# Redesigning an antibody Fv against a putative Se/S carrier protein-like domain

The target is the putative Se/S carrier protein-like domain-containing protein from Bacillota.

Target sequence: MDESNIEKQKDFYILFHNYTEGLKLEALLKQNKIKYVISPTPRKLSSFCGMSIKYQKKDEERIAVLVKEHDIKIEGFFGI

Starting Fv, numbered sequentially along each chain: VH: EVQLVESGAEVKKPGSSVKVSCKASGGTSRLFTISWVRQAPGQGLEWMGRINFFLGQARYAQKFQGRVTITADESTSTAYMELSSLRSEDTAVYYCARSPGVNNSGALEYWGQGTTVTVSS VL: QSALTQPASVSGSLGQSVTISCTGTSSDIGGYGFVSWYQQHPGKAPNLMIYDSNRASGVSNRFSGSKSGNTASLTISGLQAEDEADYYCSSPSTKDPQVFGGGTKLTVL

Computed backbone of the complex, before any changes:
Amino acid sequence: MDESNIEKQKDFYILFHNYTEGLKLEALLKQNKIKYVISPTPRKLSSFCGMSIKYQKKDEERIAVLVKEHDIKIEGFFGI
Amino acid sequence: EVQLVESGAEVKKPGSSVKVSCKASGGTSRLFTISWVRQAPGQGLEWMGRINFFLGQARYAQKFQGRVTITADESTSTAYMELSSLRSEDTAVYYCARSPGVNNSGALEYWGQGTTVTVSS
Amino acid sequence: QSALTQPASVSGSLGQSVTISCTGTSSDIGGYGFVSWYQQHPGKAPNLMIYDSNRASGVSNRFSGSKSGNTASLTISGLQAEDEADYYCSSPSTKDPQVFGGGTKLTVL
């Protein structure tokens, strides 16, 4: 259910401040068999790192739990 | 509907600290961000920092690094902003604002009513 | 000083159009990320009007946002009395996740 008044997004990305945190998250996603793509950070999104992780919306809460449990430092979850 | 309710006005002495609360209600996602923005009398808006509510991860504006601490309590759906070593120029209205956690880096969609903090000797 | 430069005031007559500018650098407005615009009436909290080039829900189509290079613009057409308010732009930057412009007071004549 969309709780935002802002236009709905179609593609979803995880951004991180440095590449090391991104690699940690990638390893966790692989271990948990969660589908992902390493992607150049889209031009419309703020970026401190040129690479991002593209994910499927349905997996978002699972990924958020992993991020929290493993104390992965991210900028956030972004949609466009 | 999403609502943000802030704690009441505070009068503080220089050198002390203030802790403002922001209770978030409504909405269907726990993946949202709470930002803190202040406005001194007759002045513009000043971004202080934000916290990813579920993740508990905070980011701060460089100007406030070391003086501001932003936290979240999931069990009460409340975010907190604590500003230490208060000075008279910290007199301002302090707003909390909510962004969708998945959407938009920094779009402040919902706002609290603001908390007036007065710092006087 | 604010990280983003806005004119201190602009004015326009009922029914006319005005444009409010927000100028930064390649490290904020001119970089990656979305510019947002907020309207604030006296004594009230700000309201989100524009995010990127999209209007927030319930915002009149008289409001539009754009950017080119290091300058973002908010255009208000068909000015009405209730448009009289302060307007702020905001953008991510390389130093801080968000910064605001200094604000622009719009007067409707």

Every structure and binding outcome here comes from prediction, not measurement.

## Step 1: heavy-chain His102, light-chain Gln32 and Gln57

With histidine in place of heavy-chain Val102 and glutamine in place of both light-chain Tyr32 and Ser57, predicted binding is on par with the starting design, which remains the parent sequence.

His102 keeps valine's contact with target Phe12, adds Phe77 and Phe78, and hydrogen-bonds to Glu60. Gln32 reaches target Lys44 as well as Arg43, and Gln57 gains a hydrogen bond to target Asn5. The cost of burying polar groups may offset these additions.

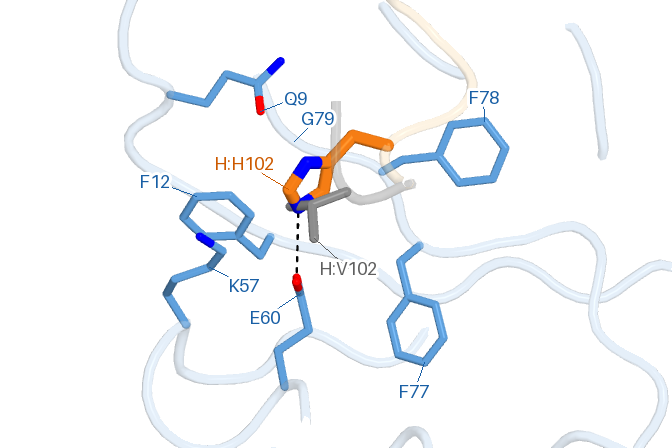
Histidine in place of heavy-chain Val102 near target Phe12, Glu60 and Phe77, with the old side chain gray, the new orange and target residues blue. Dashes in these pictures mark polar contacts in a single prediction; only those that persist from model to model count as bonds in the text.

## Step 2: heavy-chain Met55 and Asn59

With methionine in place of heavy-chain Leu55 and asparagine in place of Arg59, predicted binding goes down, so the parent sequence stays.

Leu55 rests against target Val67, Lys68 and Ile74; methionine keeps Val67 but trades the others for Ala64 and Phe77. Short, neutral Asn59 loses arginine's salt bridge to target Glu75. Either change could be responsible.

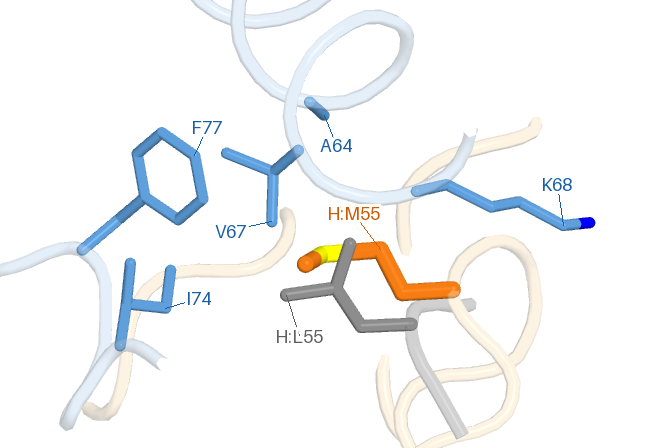
Methionine in place of heavy-chain Leu55, near target Ala64, Val67 and Ile74.

## Step 3: heavy-chain Phe101 and Ile103

Phenylalanine in place of heavy-chain Gly101, with isoleucine in place of Asn103, appears to improve predicted binding greatly. Both enter the parent sequence.

In this CDR-H3 loop, glycine has no lasting contact, whereas Phe101 lies against target Glu60, Ala64 and Phe77. Asn103 only grazes the target, but Ile103 meets target Phe78 and forms a backbone-to-backbone hydrogen bond with Phe77. The ring probably fills empty space, while beta-branched isoleucine may favor the extended shape needed to pair with a strand.

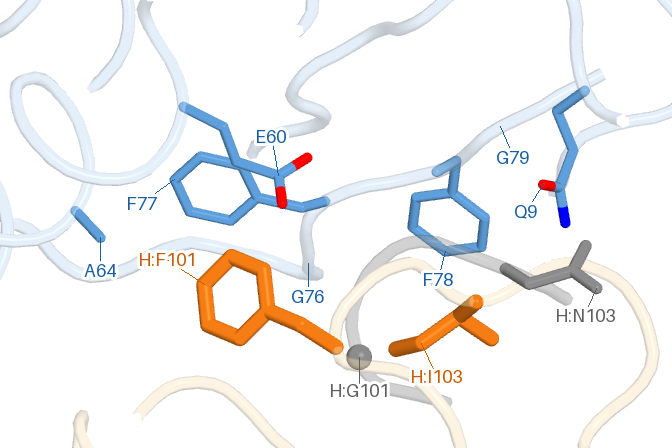
Phenylalanine and isoleucine in place of heavy-chain Gly101 and Asn103, near target Ala64, Phe77 and Phe78.

## Step 4: heavy-chain Asp104, light-chain Tyr92 and Val94

For aspartate in place of heavy-chain Asn104, with tyrosine and valine in place of light-chain Pro92 and Thr94, the computed outcome is negative for binding. None is kept.

Asp104 exchanges contacts with target Gln9 and Gly79 for a salt bridge to Lys10. Tyr92 newly reaches target Phe78, and Val94 brushes Ser47. Heavy-chain Glu109 stops packing against target Asn5, but the contacts do not clearly explain the decline.

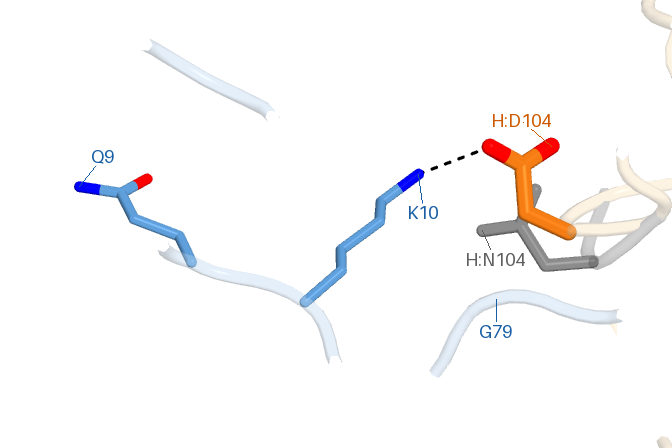
Aspartate in place of heavy-chain Asn104, near target Gln9, Lys10 and Gly79.

## Step 5: heavy-chain Tyr52, light-chain Val94 and Trp98

Once tyrosine stands in place of heavy-chain Asn52, and valine and tryptophan in place of light-chain Thr94 and Gln98, the modelled interaction is strengthened. All three carry forward.

Where Asn52 in CDR-H2 has no stable partner, tyrosine covers target Ile74 and Gly76 and hydrogen-bonds to the Phe77 backbone. Val94 only skims the target's Lys44 to Phe48 loop, and Trp98 holds no contact. Tyr52 is the likeliest contributor, although the pose also shifts.

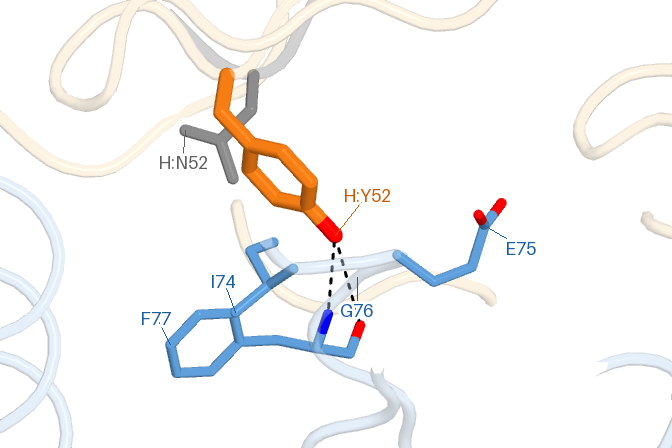
Tyrosine in place of heavy-chain Asn52, beside target Ile74 through Phe77.

## Step 6: heavy-chain Ser30, Gly101 and Asp103

With serine, glycine and aspartate in place of heavy-chain Arg30, Phe101 and Ile103, predicted binding is far worse than that of the parent sequence, which is retained.

Ser30 reduces a salt bridge with target Glu61 to a hydrogen bond. Gly101 gives up the ring's packing, and Asp103 loses isoleucine's hold on target Phe77 and Phe78. The pose shifts, plausibly because CDR-H3 has lost its hydrophobic anchors.

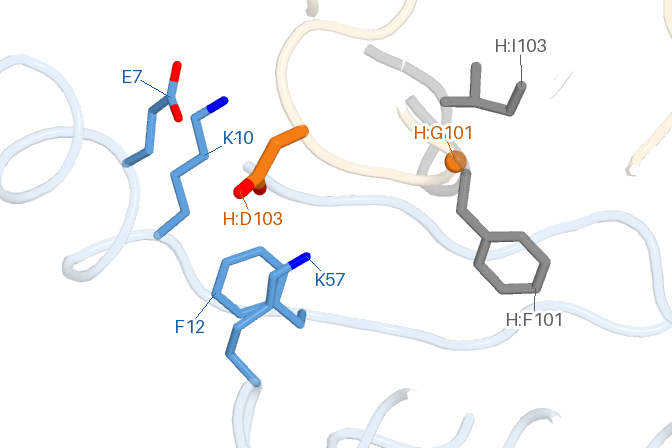
Glycine and aspartate in place of heavy-chain Phe101 and Ile103, near target Lys10, Phe12 and Lys57, with the old binder overlaid on the new pose.

## Step 7: heavy-chain Lys52 and Tyr101

With lysine in place of heavy-chain Tyr52 and tyrosine in place of Phe101, predicted binding drops steeply. Both are discarded.

Lys52 scarcely reaches target Glu75 and Gly76, losing tyrosine's packing and hydrogen bond. Tyr101 keeps target Phe77 but loses Glu60 and Ala64. Flexible, charged lysine probably substitutes poorly for a flat ring, and the added hydroxyl at 101 may not fit.

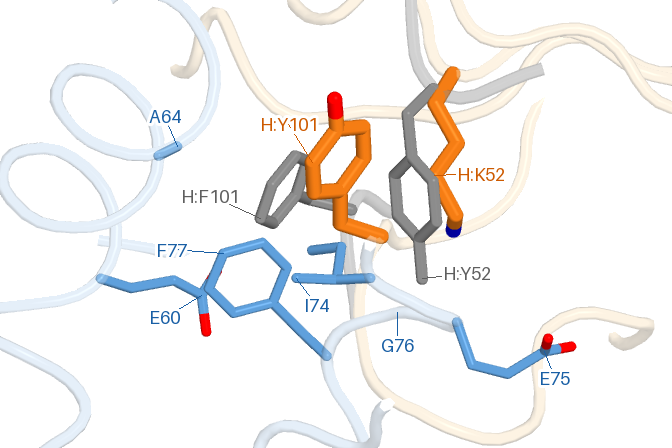
Lysine and tyrosine in place of heavy-chain Tyr52 and Phe101, near target Glu60, Ile74 and Phe77.

## Step 8: heavy-chain Val28, Asp105 and Asp109, light-chain Gly51

This step puts valine in place of heavy-chain Thr28, aspartate in place of both Ser105 and Glu109, and glycine in place of light-chain Tyr51. Computed binding is essentially flat, and the parent sequence stands.

Unlike serine, Asp105 forms salt bridges with target Lys10 and Lys57. Gly51 loses tyrosine's contact with target Asn5, while Val28 and Asp109 find no lasting partner. Gain and loss may cancel, or the charge pairs may barely repay the cost of displacing water.

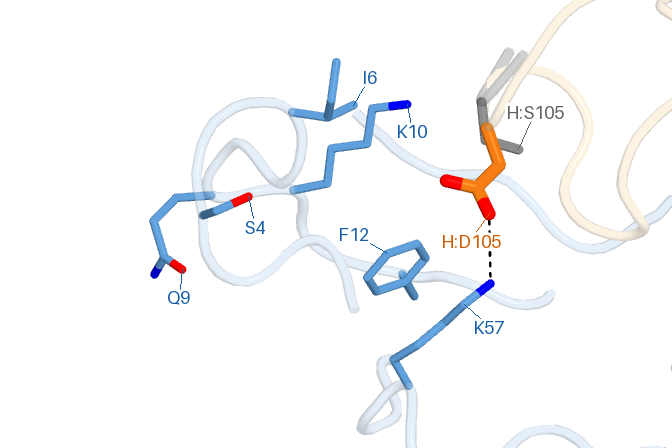
Aspartate in place of heavy-chain Ser105, near target Lys10 and Lys57.

## Step 9: heavy-chain Phe29, light-chain Phe32

Phenylalanine in place of both heavy-chain Ser29 and light-chain Tyr32 appears to leave predicted binding about the same. Neither is adopted.

Position 29 engages the target with neither side chain. Phe32 keeps target Leu45 and swaps Lys44 for Phe78 and Ile80, apparently an even trade.

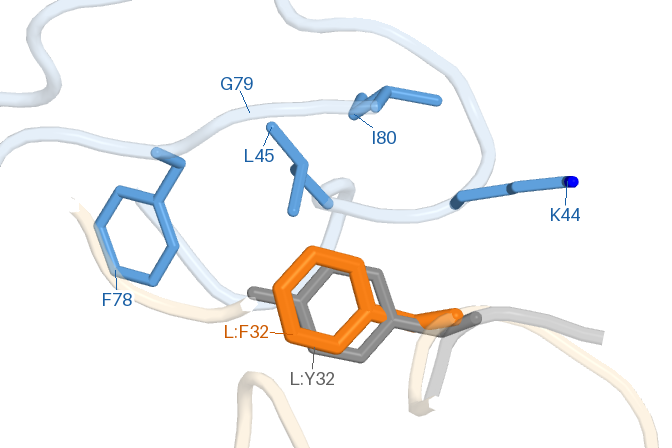
Phenylalanine in place of light-chain Tyr32, near target Leu45, Phe78 and Ile80.

## Step 10: heavy-chain Ile33, Asp104 and Thr105, light-chain Tyr92

Once isoleucine, aspartate and threonine stand in place of heavy-chain Thr33, Asn104 and Ser105, and tyrosine in place of light-chain Pro92, the modelled interaction is strengthened. This becomes the parent sequence.

Asp104 trades a backbone hydrogen bond with target Gln9 for a salt bridge to Lys10, and Tyr92 meets target Phe78. Ile33 and Thr105 make no persistent contact. As the pose shifts, heavy-chain Arg50 forms a salt bridge with target Glu75, and light-chain Val94 settles against target Leu15 and Ser47. Asp104 and Tyr92 also feature in step 4's decline, so their value may depend on the surrounding residues and pose.

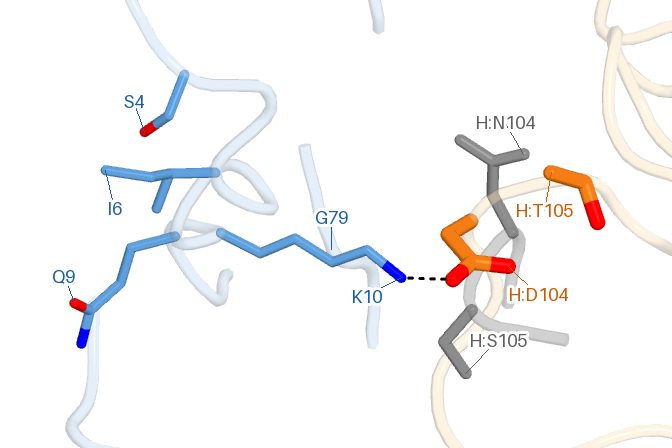
Aspartate and threonine in place of heavy-chain Asn104 and Ser105, near target Gln9 and Lys10.

## Step 11: heavy-chain Ser30, Leu101 and Glu105, light-chain Leu34

With serine, leucine and glutamate in place of heavy-chain Arg30, Phe101 and Thr105, and leucine in place of light-chain Phe34, predicted binding is worse than that of the parent sequence, which stays.

Ser30 loses the salt bridge to target Glu61. Leu101 holds target Glu60 and Phe77 but misses Ala64, suggesting it fills the space less fully. Glu105 pairs with target Lys57 yet sits near the like-charged Glu60. Position 34 still has no regular contact.

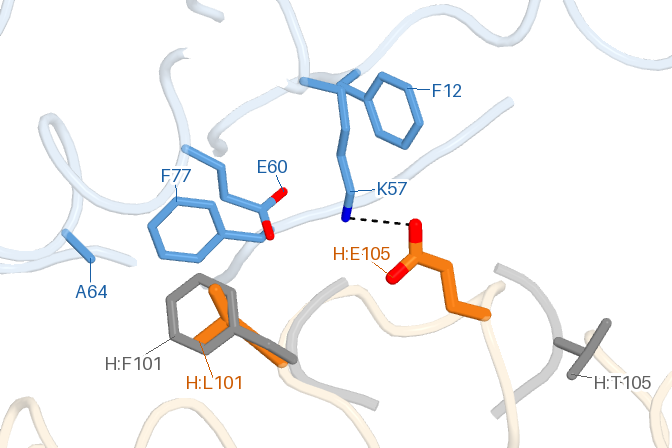
Leucine and glutamate in place of heavy-chain Phe101 and Thr105, near target Lys57, Glu60 and Phe77.

## Step 12: heavy-chain Lys55 and Leu103

With lysine in place of heavy-chain Leu55 and leucine in place of Ile103, predicted binding falls sharply. Neither carries forward.

Leu103 preserves isoleucine's contacts, so suspicion falls on Lys55. It gains a salt bridge to target Asp71 and a hydrogen bond to the Ile72 backbone, but abandons Ala64 and Ile74 and approaches positively charged Lys73. These polar links apparently cannot replace hydrophobic packing.

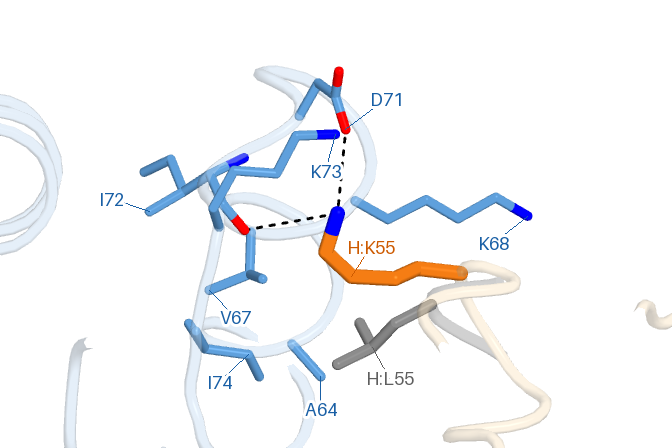
Lysine in place of heavy-chain Leu55, near target Asp71, Lys73 and Ile74.

## Step 13: heavy-chain Ser30, Asn52, Gly101 and Asp103

Serine, asparagine, glycine and aspartate in place of heavy-chain Arg30, Tyr52, Phe101 and Ile103 appear to impair predicted binding severely. The parent sequence is unchanged.

The first three positions all lose their target contacts. Asp103 finds a salt bridge with target Lys10 but surrenders packing against Phe78 and backbone pairing with Phe77 and Gly79. As in step 6, losing that strand is a likely cause.

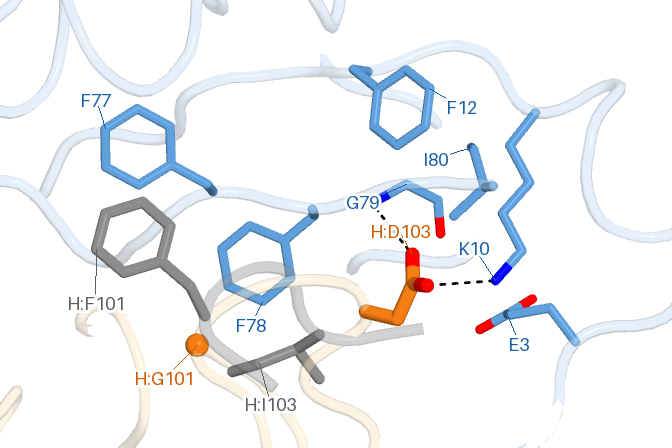
Glycine and aspartate in place of heavy-chain Phe101 and Ile103, near target Lys10, Phe77 and Phe78.

## Step 14: heavy-chain Lys31, Glu52 and Val55, light-chain Leu32

For lysine, glutamate and valine in place of heavy-chain Leu31, Tyr52 and Leu55, with leucine in place of light-chain Tyr32, the computed outcome is negative for binding. All are dropped.

Lys31 gains a salt bridge with target Glu61, but Glu52 lets go of the strand. Shorter Val55 retains only target Val67, and Leu32 loses tyrosine's packing against target Arg43 and Lys44. Lost packing probably outweighs the new charge pair.

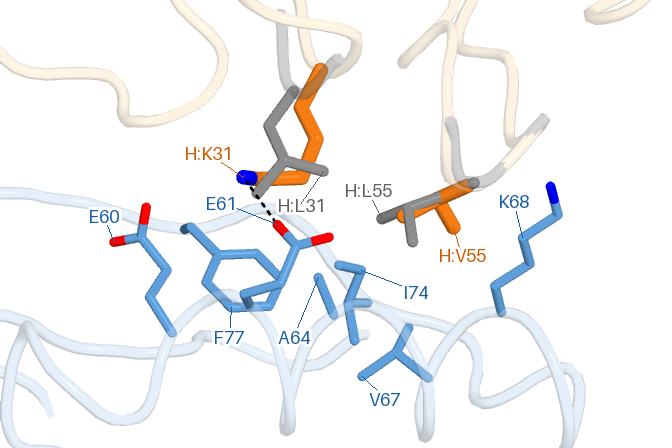
Lysine and valine in place of heavy-chain Leu31 and Leu55, near target Glu61, Ala64 and Val67.

## Step 15: heavy-chain Phe31, Phe50 and Val54, light-chain Met34

Once phenylalanine stands in place of both heavy-chain Leu31 and Arg50, valine in place of Phe54, and methionine in place of light-chain Phe34, the modelled interaction is undermined. The parent sequence stays.

Phe31 matches leucine's contacts, and Met34 adds none. Phe50 loses arginine's salt bridge and hydrogen bond with target Glu75. Val54 keeps its backbone hydrogen bond to target Lys68 but no longer covers Ala64, Val65 and Lys68. These two losses are the likeliest explanation.

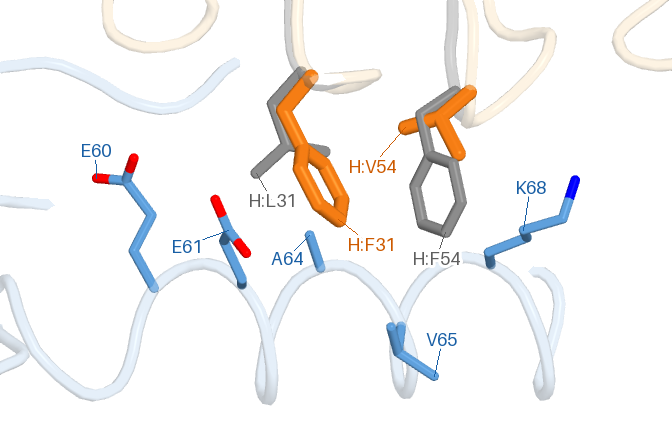
Phenylalanine and valine in place of heavy-chain Leu31 and Phe54, near target Glu61, Ala64 and Lys68.

## The resulting design

The best design overall comes from step 10 and includes the changes from steps 3 and 5. It is predicted to bind far better than the start, with a confidently modelled interface.

Final Fv: VH: EVQLVESGAEVKKPGSSVKVSCKASGGTSRLFIISWVRQAPGQGLEWMGRIYFFLGQARYAQKFQGRVTITADESTSTAYMELSSLRSEDTAVYYCARSPFVIDTGALEYWGQGTTVTVSS VL: QSALTQPASVSGSLGQSVTISCTGTSSDIGGYGFVSWYQQHPGKAPNLMIYDSNRASGVSNRFSGSKSGNTASLTISGLQAEDEADYYCSSYSVKDPWVFGGGTKLTVL

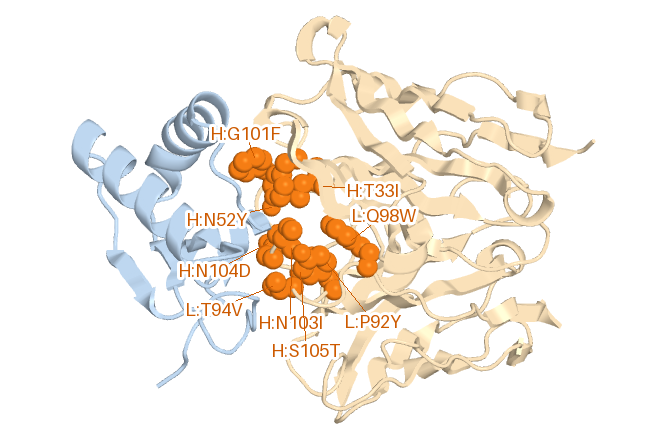
The final complex, with the target pale blue, the binder pale orange and side chains that differ from the start as orange spheres.

## What this target wants from a binder

The predictions favor hydrophobic coverage of the target's Glu60 to Lys68 helix and its Glu75 to Gly79 strand. Because the changes come in groups, individual roles are inferred. On the heavy chain, phenylalanine at 101 spans helix and strand, nonpolar Ile103 pairs with the strand's backbone, and tyrosine at 52 supplies both a ring and a hydrogen bond. Bulky Phe54 and Leu55 cover the helix. Light-chain Tyr92 and Val94 extend the packing around target Phe78.

Around this core, the favored design matches charges: heavy-chain Arg30 with target Glu61, heavy-chain Arg50 and Arg59 with target Glu75, and heavy-chain Asp104 with target Lys10.

The predictions argue against charged residues at heavy-chain 52, 55 and 103, smaller side chains at 54, 55 and 101, and removal of those arginines. Above all, they favor keeping the core packed over trading it for another salt bridge.